# Side-chain swaps in a minibinder against a PTS EIIA domain

Target, a PTS EIIA type-2 domain-containing protein: MTQVIYEELLIIQSKAQTKRQILKELTKLMTDKGVITDTESFLDDVYQREAEGATGIGQGIAIPHGKSPSVRQTVIAAATLADPIPWETLDDRPVEIVILFAVQEGDKNKGHLQLLQKIAVLLARERFIKELKKAASIEELYILLTQND

Starting binder: SEMEELAEEFFEVGEELLDAVEDGESEDYIDELADEALDILKKMIDASENGNLAGPDAALAFLLPPLYGLDPELAKRIEKEYKELVKEFEANN

Predicted complex (target, then binder):
Amino acid sequence: MTQVIYEELLIIQSKAQTKRQILKELTKLMTDKGVITDTESFLDDVYQREAEGATGIGQGIAIPHGKSPSVRQTVIAAATLADPIPWETLDDRPVEIVILFAVQEGDKNKGHLQLLQKIAVLLARERFIKELKKAASIEELYILLTQND
Amino acid sequence: SEMEELAEEFFEVGEELLDAVEDGESEDYIDELADEALDILKKMIDASENGNLAGPDAALAFLLPPLYGLDPELAKRIEKEYKELVKEFEANN
């Protein structure tokens, strides 16, 4: 199984106050780990996709994503925010949890679709959302995001 | 669980839809796949507990960006119809 989630790509209680700030923070983690080779190219793709459709899915959660030649492997970066921030959402509520997907361009391995399916199922559970909002450590957030069905 | 099965069905149909658009399949077949995907999203909305629509919302959010890159008008149609499904659900609950 290809590992998609890493503790180095997680943030607890980020002090970011804007969408751009948190996306930049998460992308920097991916660049520092070496899974992304061009920070600005990836961010430009994320911003383009944000302009095409809302990634705020309600209940304080946003799931932005980008696909770029600069992504060396498909990964997830995630953050909880110290204060909810403005984000275009389906329920008009501010966002306090950001799950950023970086998708490798040309990836024909359908393993990342299985992960996306799993995340969608978990998000359908109110308990999971409550636990994400309560996460107090990177280890706790990692365990929540990597739990199996 | 019912949500797990619906999510699995949705992503299978979504993959088939993306393949069909990329391969230039007939508009009738593509429309049937789009209608099937929306029907599954409706079932996911109806199966959602306590009005929590994060599951079906996330499922659609994962499909739209690749679809938008291939056929933006189809992506806009699906997003619009989904929003109508959500409005109907909220009006009844």

All structures and binding changes here are computational predictions, and none has been observed experimentally.

## Helix 3 and its flanking contacts

Engineered into the starting binder, Pro65 to Asp is predicted to tighten binding. Proline, in the binder's third helix, rests against the target's His65. Aspartate keeps that contact and adds a salt bridge and a backbone hydrogen bond with the target's Arg49, a plausible source of the gain. This design becomes the parent.

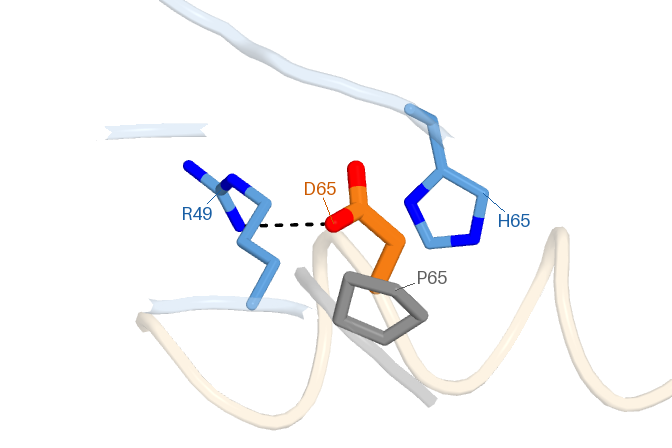
Binder Pro65 to Asp beside target Arg49 and His65, with the old side chain gray, the new one orange and target residues blue. The close-ups each come from a single predicted structure, whose polar contacts are dashed; the description keeps to bonds found in a majority of the models.

Predicted affinity following Leu53 to Tyr turns out lower. The leucine grazes the target's Gln59, whereas tyrosine finds no stable partner. The binder's Phe11 also slips off target Leu113 and Leu116, suggesting a shift in the pose. The parent stays.

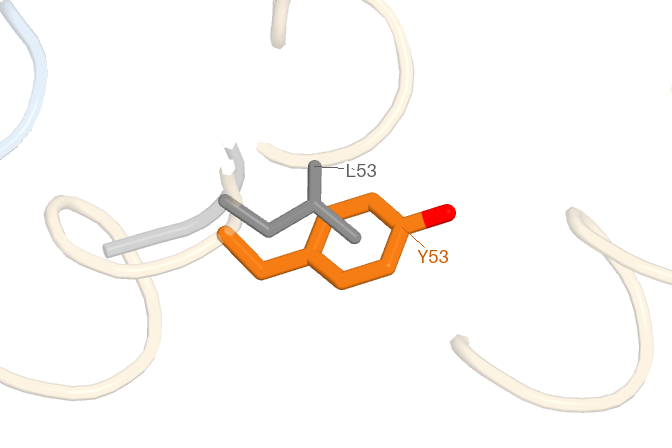
Binder Leu53 to Tyr, with no target residue near enough to be drawn.

Given Asn50 to Asp, Ala58 to Val and Phe62 to Met, the design is expected to bind far more weakly than the parent. The original residues supply a hydrogen bond to target Glu126, contact with Ala120, and packing against Ile63, Phe101 and Leu116, respectively. The new complex cannot be modelled reliably, and no one swap can be blamed.

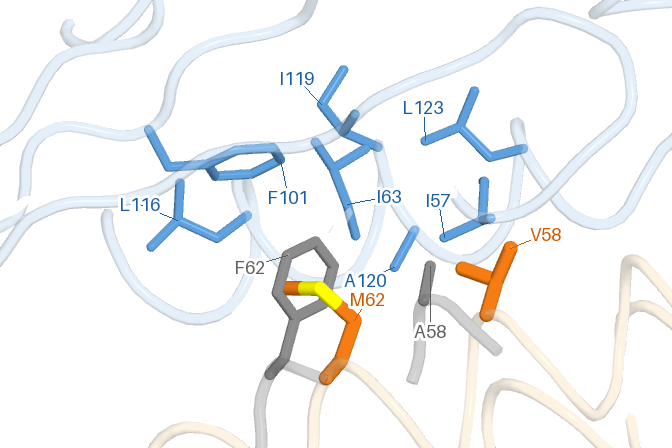
Binder Phe62 to Met and Ala58 to Val near target Ile63, Phe101, Leu116 and Ala120.

The sequence containing Ala58 to Val alone is predicted to bind much more loosely, again without a dependable pose. Alanine's methyl group sits against the target's Ala120, and branched valine probably needs more room than this spot offers. The swap is dropped.

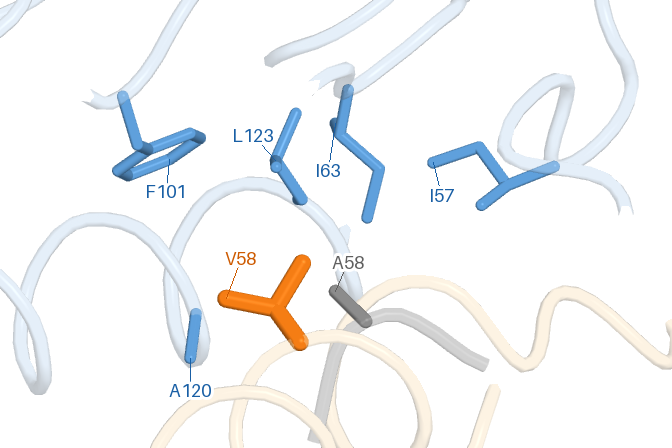
Binder Ala58 to Val among target Ile57, Ile63, Ala120 and Leu123.

## Helix 1 and the hydrophobic patch

Modelled binding under Phe11 to Leu is severely impaired. From the binder's first helix, phenylalanine spans target Leu113, Leu116 and Gln117. Leucine loses Leu116, so the reach of the ring seems to matter more than hydrophobicity alone. Phe11 stays.

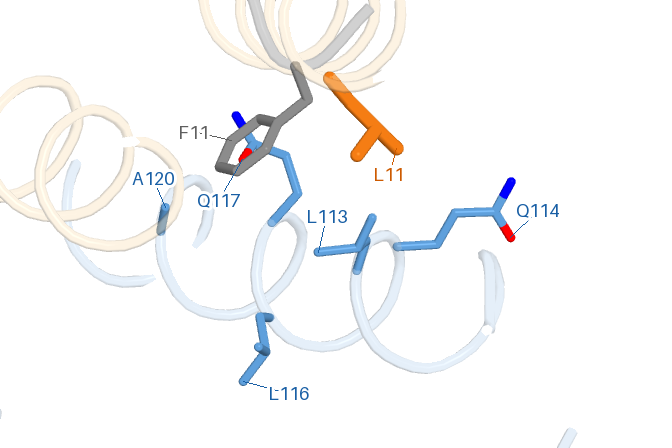
Binder Phe11 to Leu facing target Leu113, Leu116 and Gln117.

In the design with Glu8 to Met, Glu15 to Arg and Phe62 to Val, predicted recognition of the target is far poorer than in the parent. Glu8 only brushes target Gln117, and methionine makes no lasting contact. Arg15 gives up glutamate's salt bridge to target Lys110 and its packing on Leu113. Val62 holds target Leu116 but loses Ile63 and Phe101. Both the charge reversal and the thinner packing could contribute.

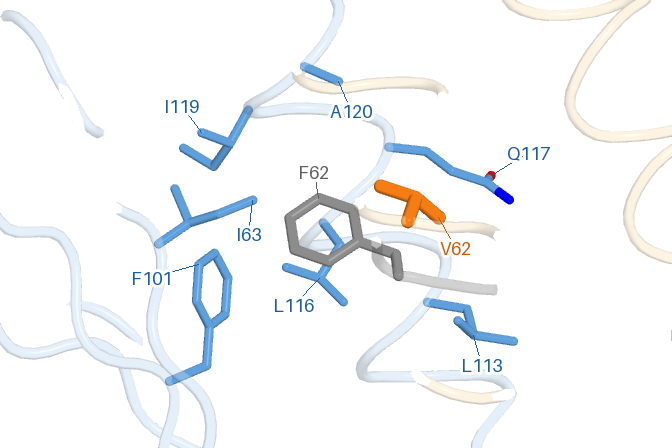
Binder Phe62 to Val near target Ile63, Phe101 and Leu116.

Introduced together, Phe11 to Met, Phe62 to Leu and Asp65 to Phe are predicted to loosen binding greatly. Met11 misses target Leu116, as leucine did, while Leu62 keeps the ring's partners. Phe65 trades the salt bridge with target Arg49 for broad packing that extends to Gly66, Lys67, Val103 and His112. The extra contact does not rescue the combination, and the parent stands.

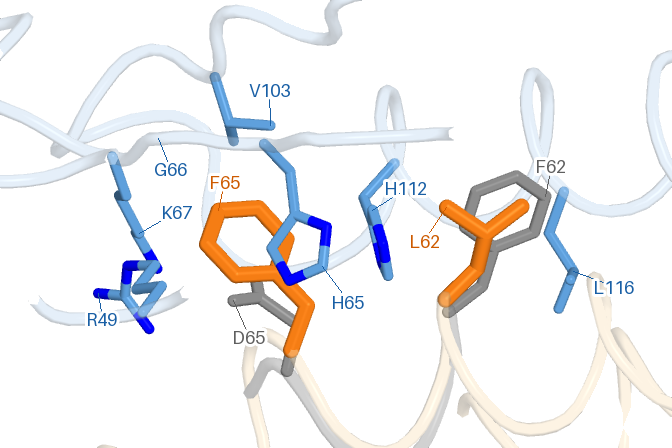
Binder Asp65 to Phe and Phe62 to Leu near target Arg49, His65, Val103 and Leu116.

## Along helix 3 and into helix 4

Computed affinity following Asp57 to Ser, Ala61 to Met and Asp65 to Val comes out higher. Ser57 stays against target Ile57 but lets go of Leu90, and Met61, like alanine, makes only glancing contacts. Val65 leaves target Arg49 and settles on His65, Phe101 and Val103, a largely nonpolar strand surface suited to a compact hydrophobic side chain. This design alone cannot apportion the credit, and all three swaps pass into the new parent.

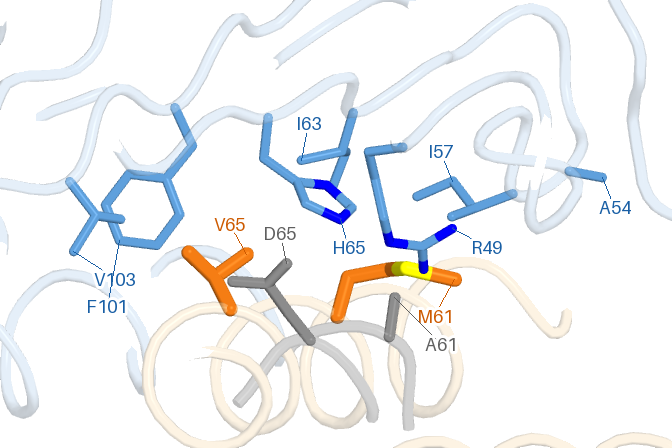
Binder Asp65 to Val and Ala61 to Met near target Ile57, His65, Phe101 and Val103.

Given Leu53 to Tyr in this background, the design is expected to surpass the parent in binding. Leucine now just skims target Ile57, while tyrosine lies against Leu90. Elsewhere, binder Leu18 and Pro66 meet target Lys108, and Phe62 gains a backbone hydrogen bond to Asn109. The same swap was unfavorable earlier, so perhaps the smaller Ser57 has freed Leu90 for the ring. Tyr53 joins the parent.

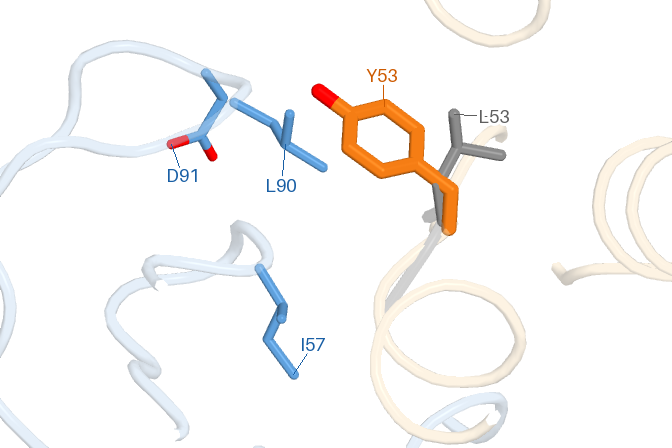
Binder Leu53 to Tyr beside target Ile57, Leu90 and Asp91.

The sequence containing Lys76 to Arg is predicted to bind more loosely. Both side chains, on the binder's fourth helix, are positive and barely reach target Glu52. Binder Pro66 loses target Lys108, but the local contacts do not explain the decline. Lys76 stays.

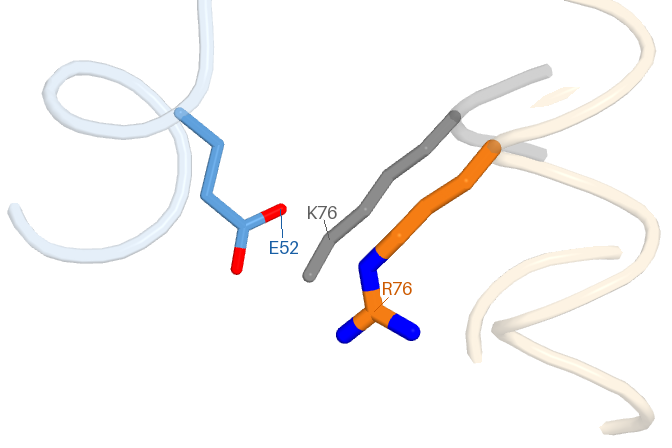
Binder Lys76 to Arg near target Glu52.

Predicted binding under Met61 to Ala is essentially preserved. In this parent, methionine leans on target Ile57 and His65, whereas alanine merely grazes Ile63. That packing appears dispensable, though with nothing gained the parent keeps Met61.

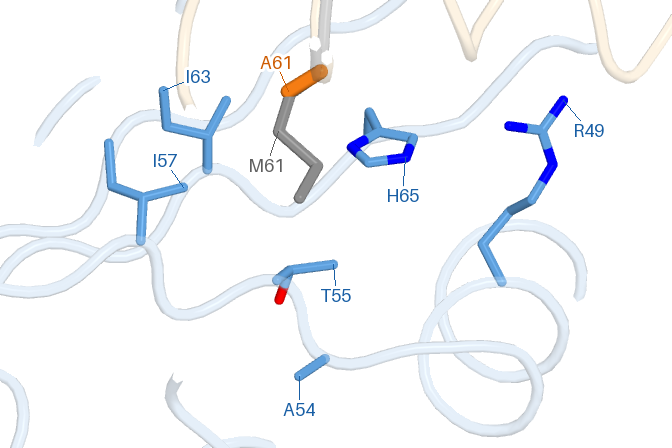
Binder Met61 to Ala near target Ile57, Ile63 and His65.

## The middle of helix 3

In the Ala58 to Val design, modelled recognition is much poorer than in the current parent. Alanine lightly touches target Ile57, Ile63, Ala120 and Leu123. Valine presses on Ile57 and Ala120, while binder Ala54 loses target Ile57, and binder Leu18 and Asp19 lose Lys108. Extra bulk here probably keeps the rest of the binder from seating, which fits the earlier valine result.

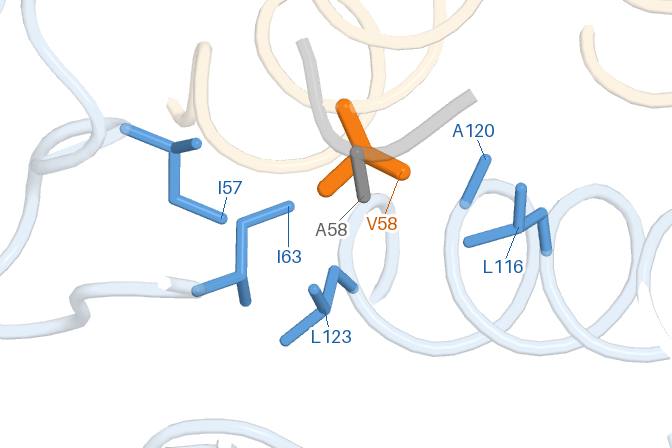
Binder Ala58 to Val between target Ile57 and Ala120.

Engineered into the parent alone, Phe62 to Met is predicted to weaken binding sharply. The ring nestles among target Ile63, Phe101, Leu116 and Ile119. Methionine keeps Phe101 and Leu116 but loses both isoleucines and the backbone hydrogen bond to Asn109. A slim, flexible chain apparently fills this pocket less well, so Phe62 stays.

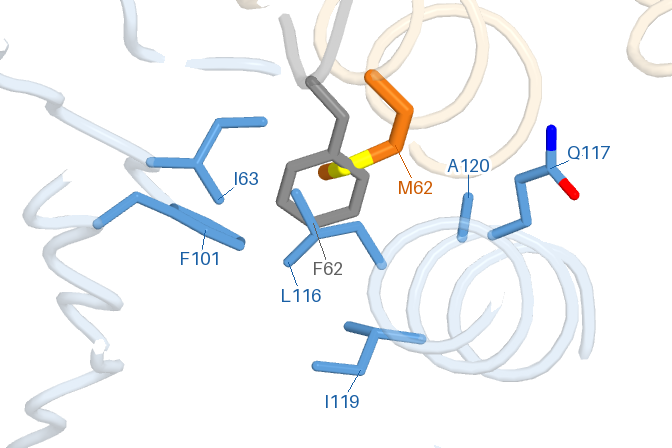
Binder Phe62 to Met among target Ile63, Phe101, Leu116 and Ile119.

Predicted affinity following Ala59 to Gln, Phe62 to Met and Val65 to Asp is lower. Gln59 makes firmer contact with target Ala120 than alanine does, but Met62 touches only Leu116 and Gln117. Asp65 bonds to target Arg49 and His65 while leaving Lys67, Phe101 and Val103. Binder Tyr53 picks up target Gln59 and Asp91, which may soften the loss. The parent is kept.

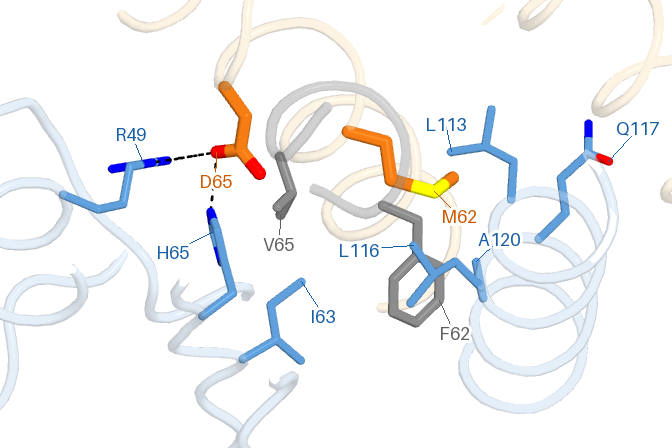
Binder Phe62 to Met and Val65 to Asp near target Arg49, His65, Leu116 and Gln117.

Given Val65 to Asp alone, the design is expected to fall far short of the parent in binding. Aspartate forms the salt bridge to target Arg49 and a hydrogen bond to His65, but abandons Lys67, Phe101 and Val103. Binder Leu18, Asp19 and Glu22 also lose their links to target Lys108. Although aspartate improved on proline, valine's nonpolar packing seems worth more here than the charge pair.

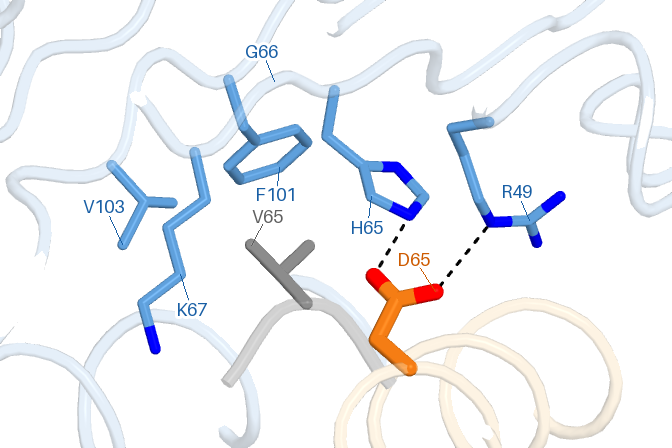
Binder Val65 to Asp near target Arg49, His65, Phe101 and Val103.

The sequence containing Ser57 to Gly, Phe62 to Met and Val65 to Asp is predicted to bind more loosely. Glycine loosens serine's contact with target Ile57, Met62 again touches only Leu116 and Gln117, and Asp65 again exchanges valine's packing for Arg49. Binder Tyr53 gains target Gly58 and Gln59, while Phe11 loses Leu113 and Leu116. The drop is smaller than with Met62 or Asp65 alone, possibly because the binder settles into a different pose. The parent is unchanged.

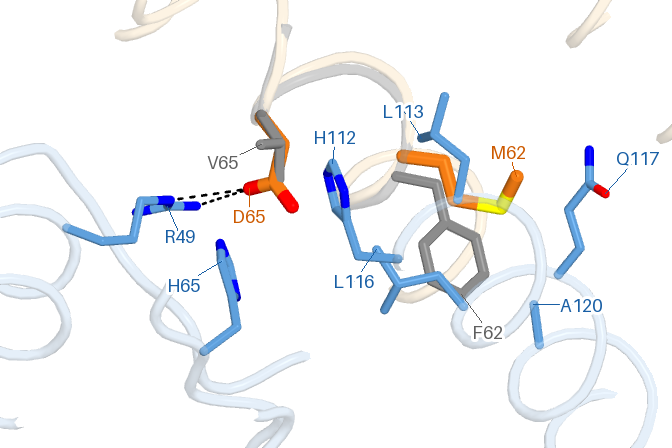
Binder Phe62 to Met and Val65 to Asp near target Arg49, His65 and Leu116, with the old binder laid onto the new pose.

## What the target wants

The best design carries Leu53 to Tyr, Asp57 to Ser, Ala61 to Met and Pro65 to Val. It is predicted to bind far better than the starting binder, with a confidently modelled interface.

Its sequence: SEMEELAEEFFEVGEELLDAVEDGESEDYIDELADEALDILKKMIDASENGNYAGPSAALMFLLVPLYGLDPELAKRIEKEYKELVKEFEANN

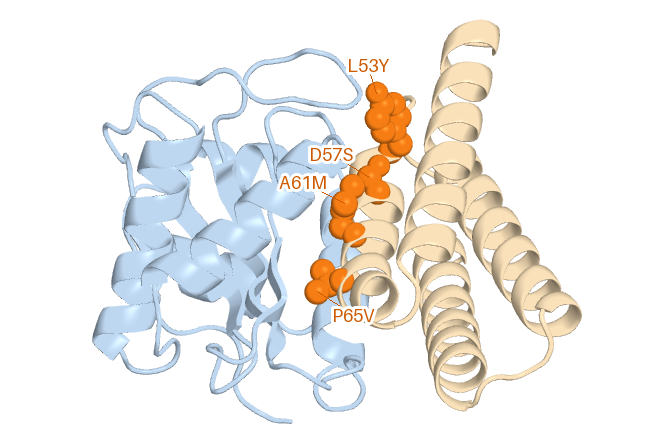
The final complex, with the target pale blue, the binder pale orange and the side chains that differ from the start as orange spheres.

The predictions favor a hydrophobic center built on two binder phenylalanines: Phe11 across target Leu113, Leu116 and Gln117, and Phe62 among Ile63, Phe101, Leu116 and Ile119. They also favor a small alanine at binder position 58 and a compact nonpolar valine at 65, against target His65, Phe101 and Val103. Tyrosine at 53 helps where it can reach target Leu90, as it does alongside Ser57. Position 61 accepts methionine or alanine.

At the rim, the favored design sets binder Asp19 and Glu22 against target Lys108, Glu4 against Arg125 and Glu79 against Arg49, while Asn50 hydrogen-bonds to Glu126. None of these pairings is tested alone.

The predictions argue against shrinking either phenylalanine, crowding position 58, putting arginine at 76, or giving up the nonpolar packing at 65 for a salt bridge.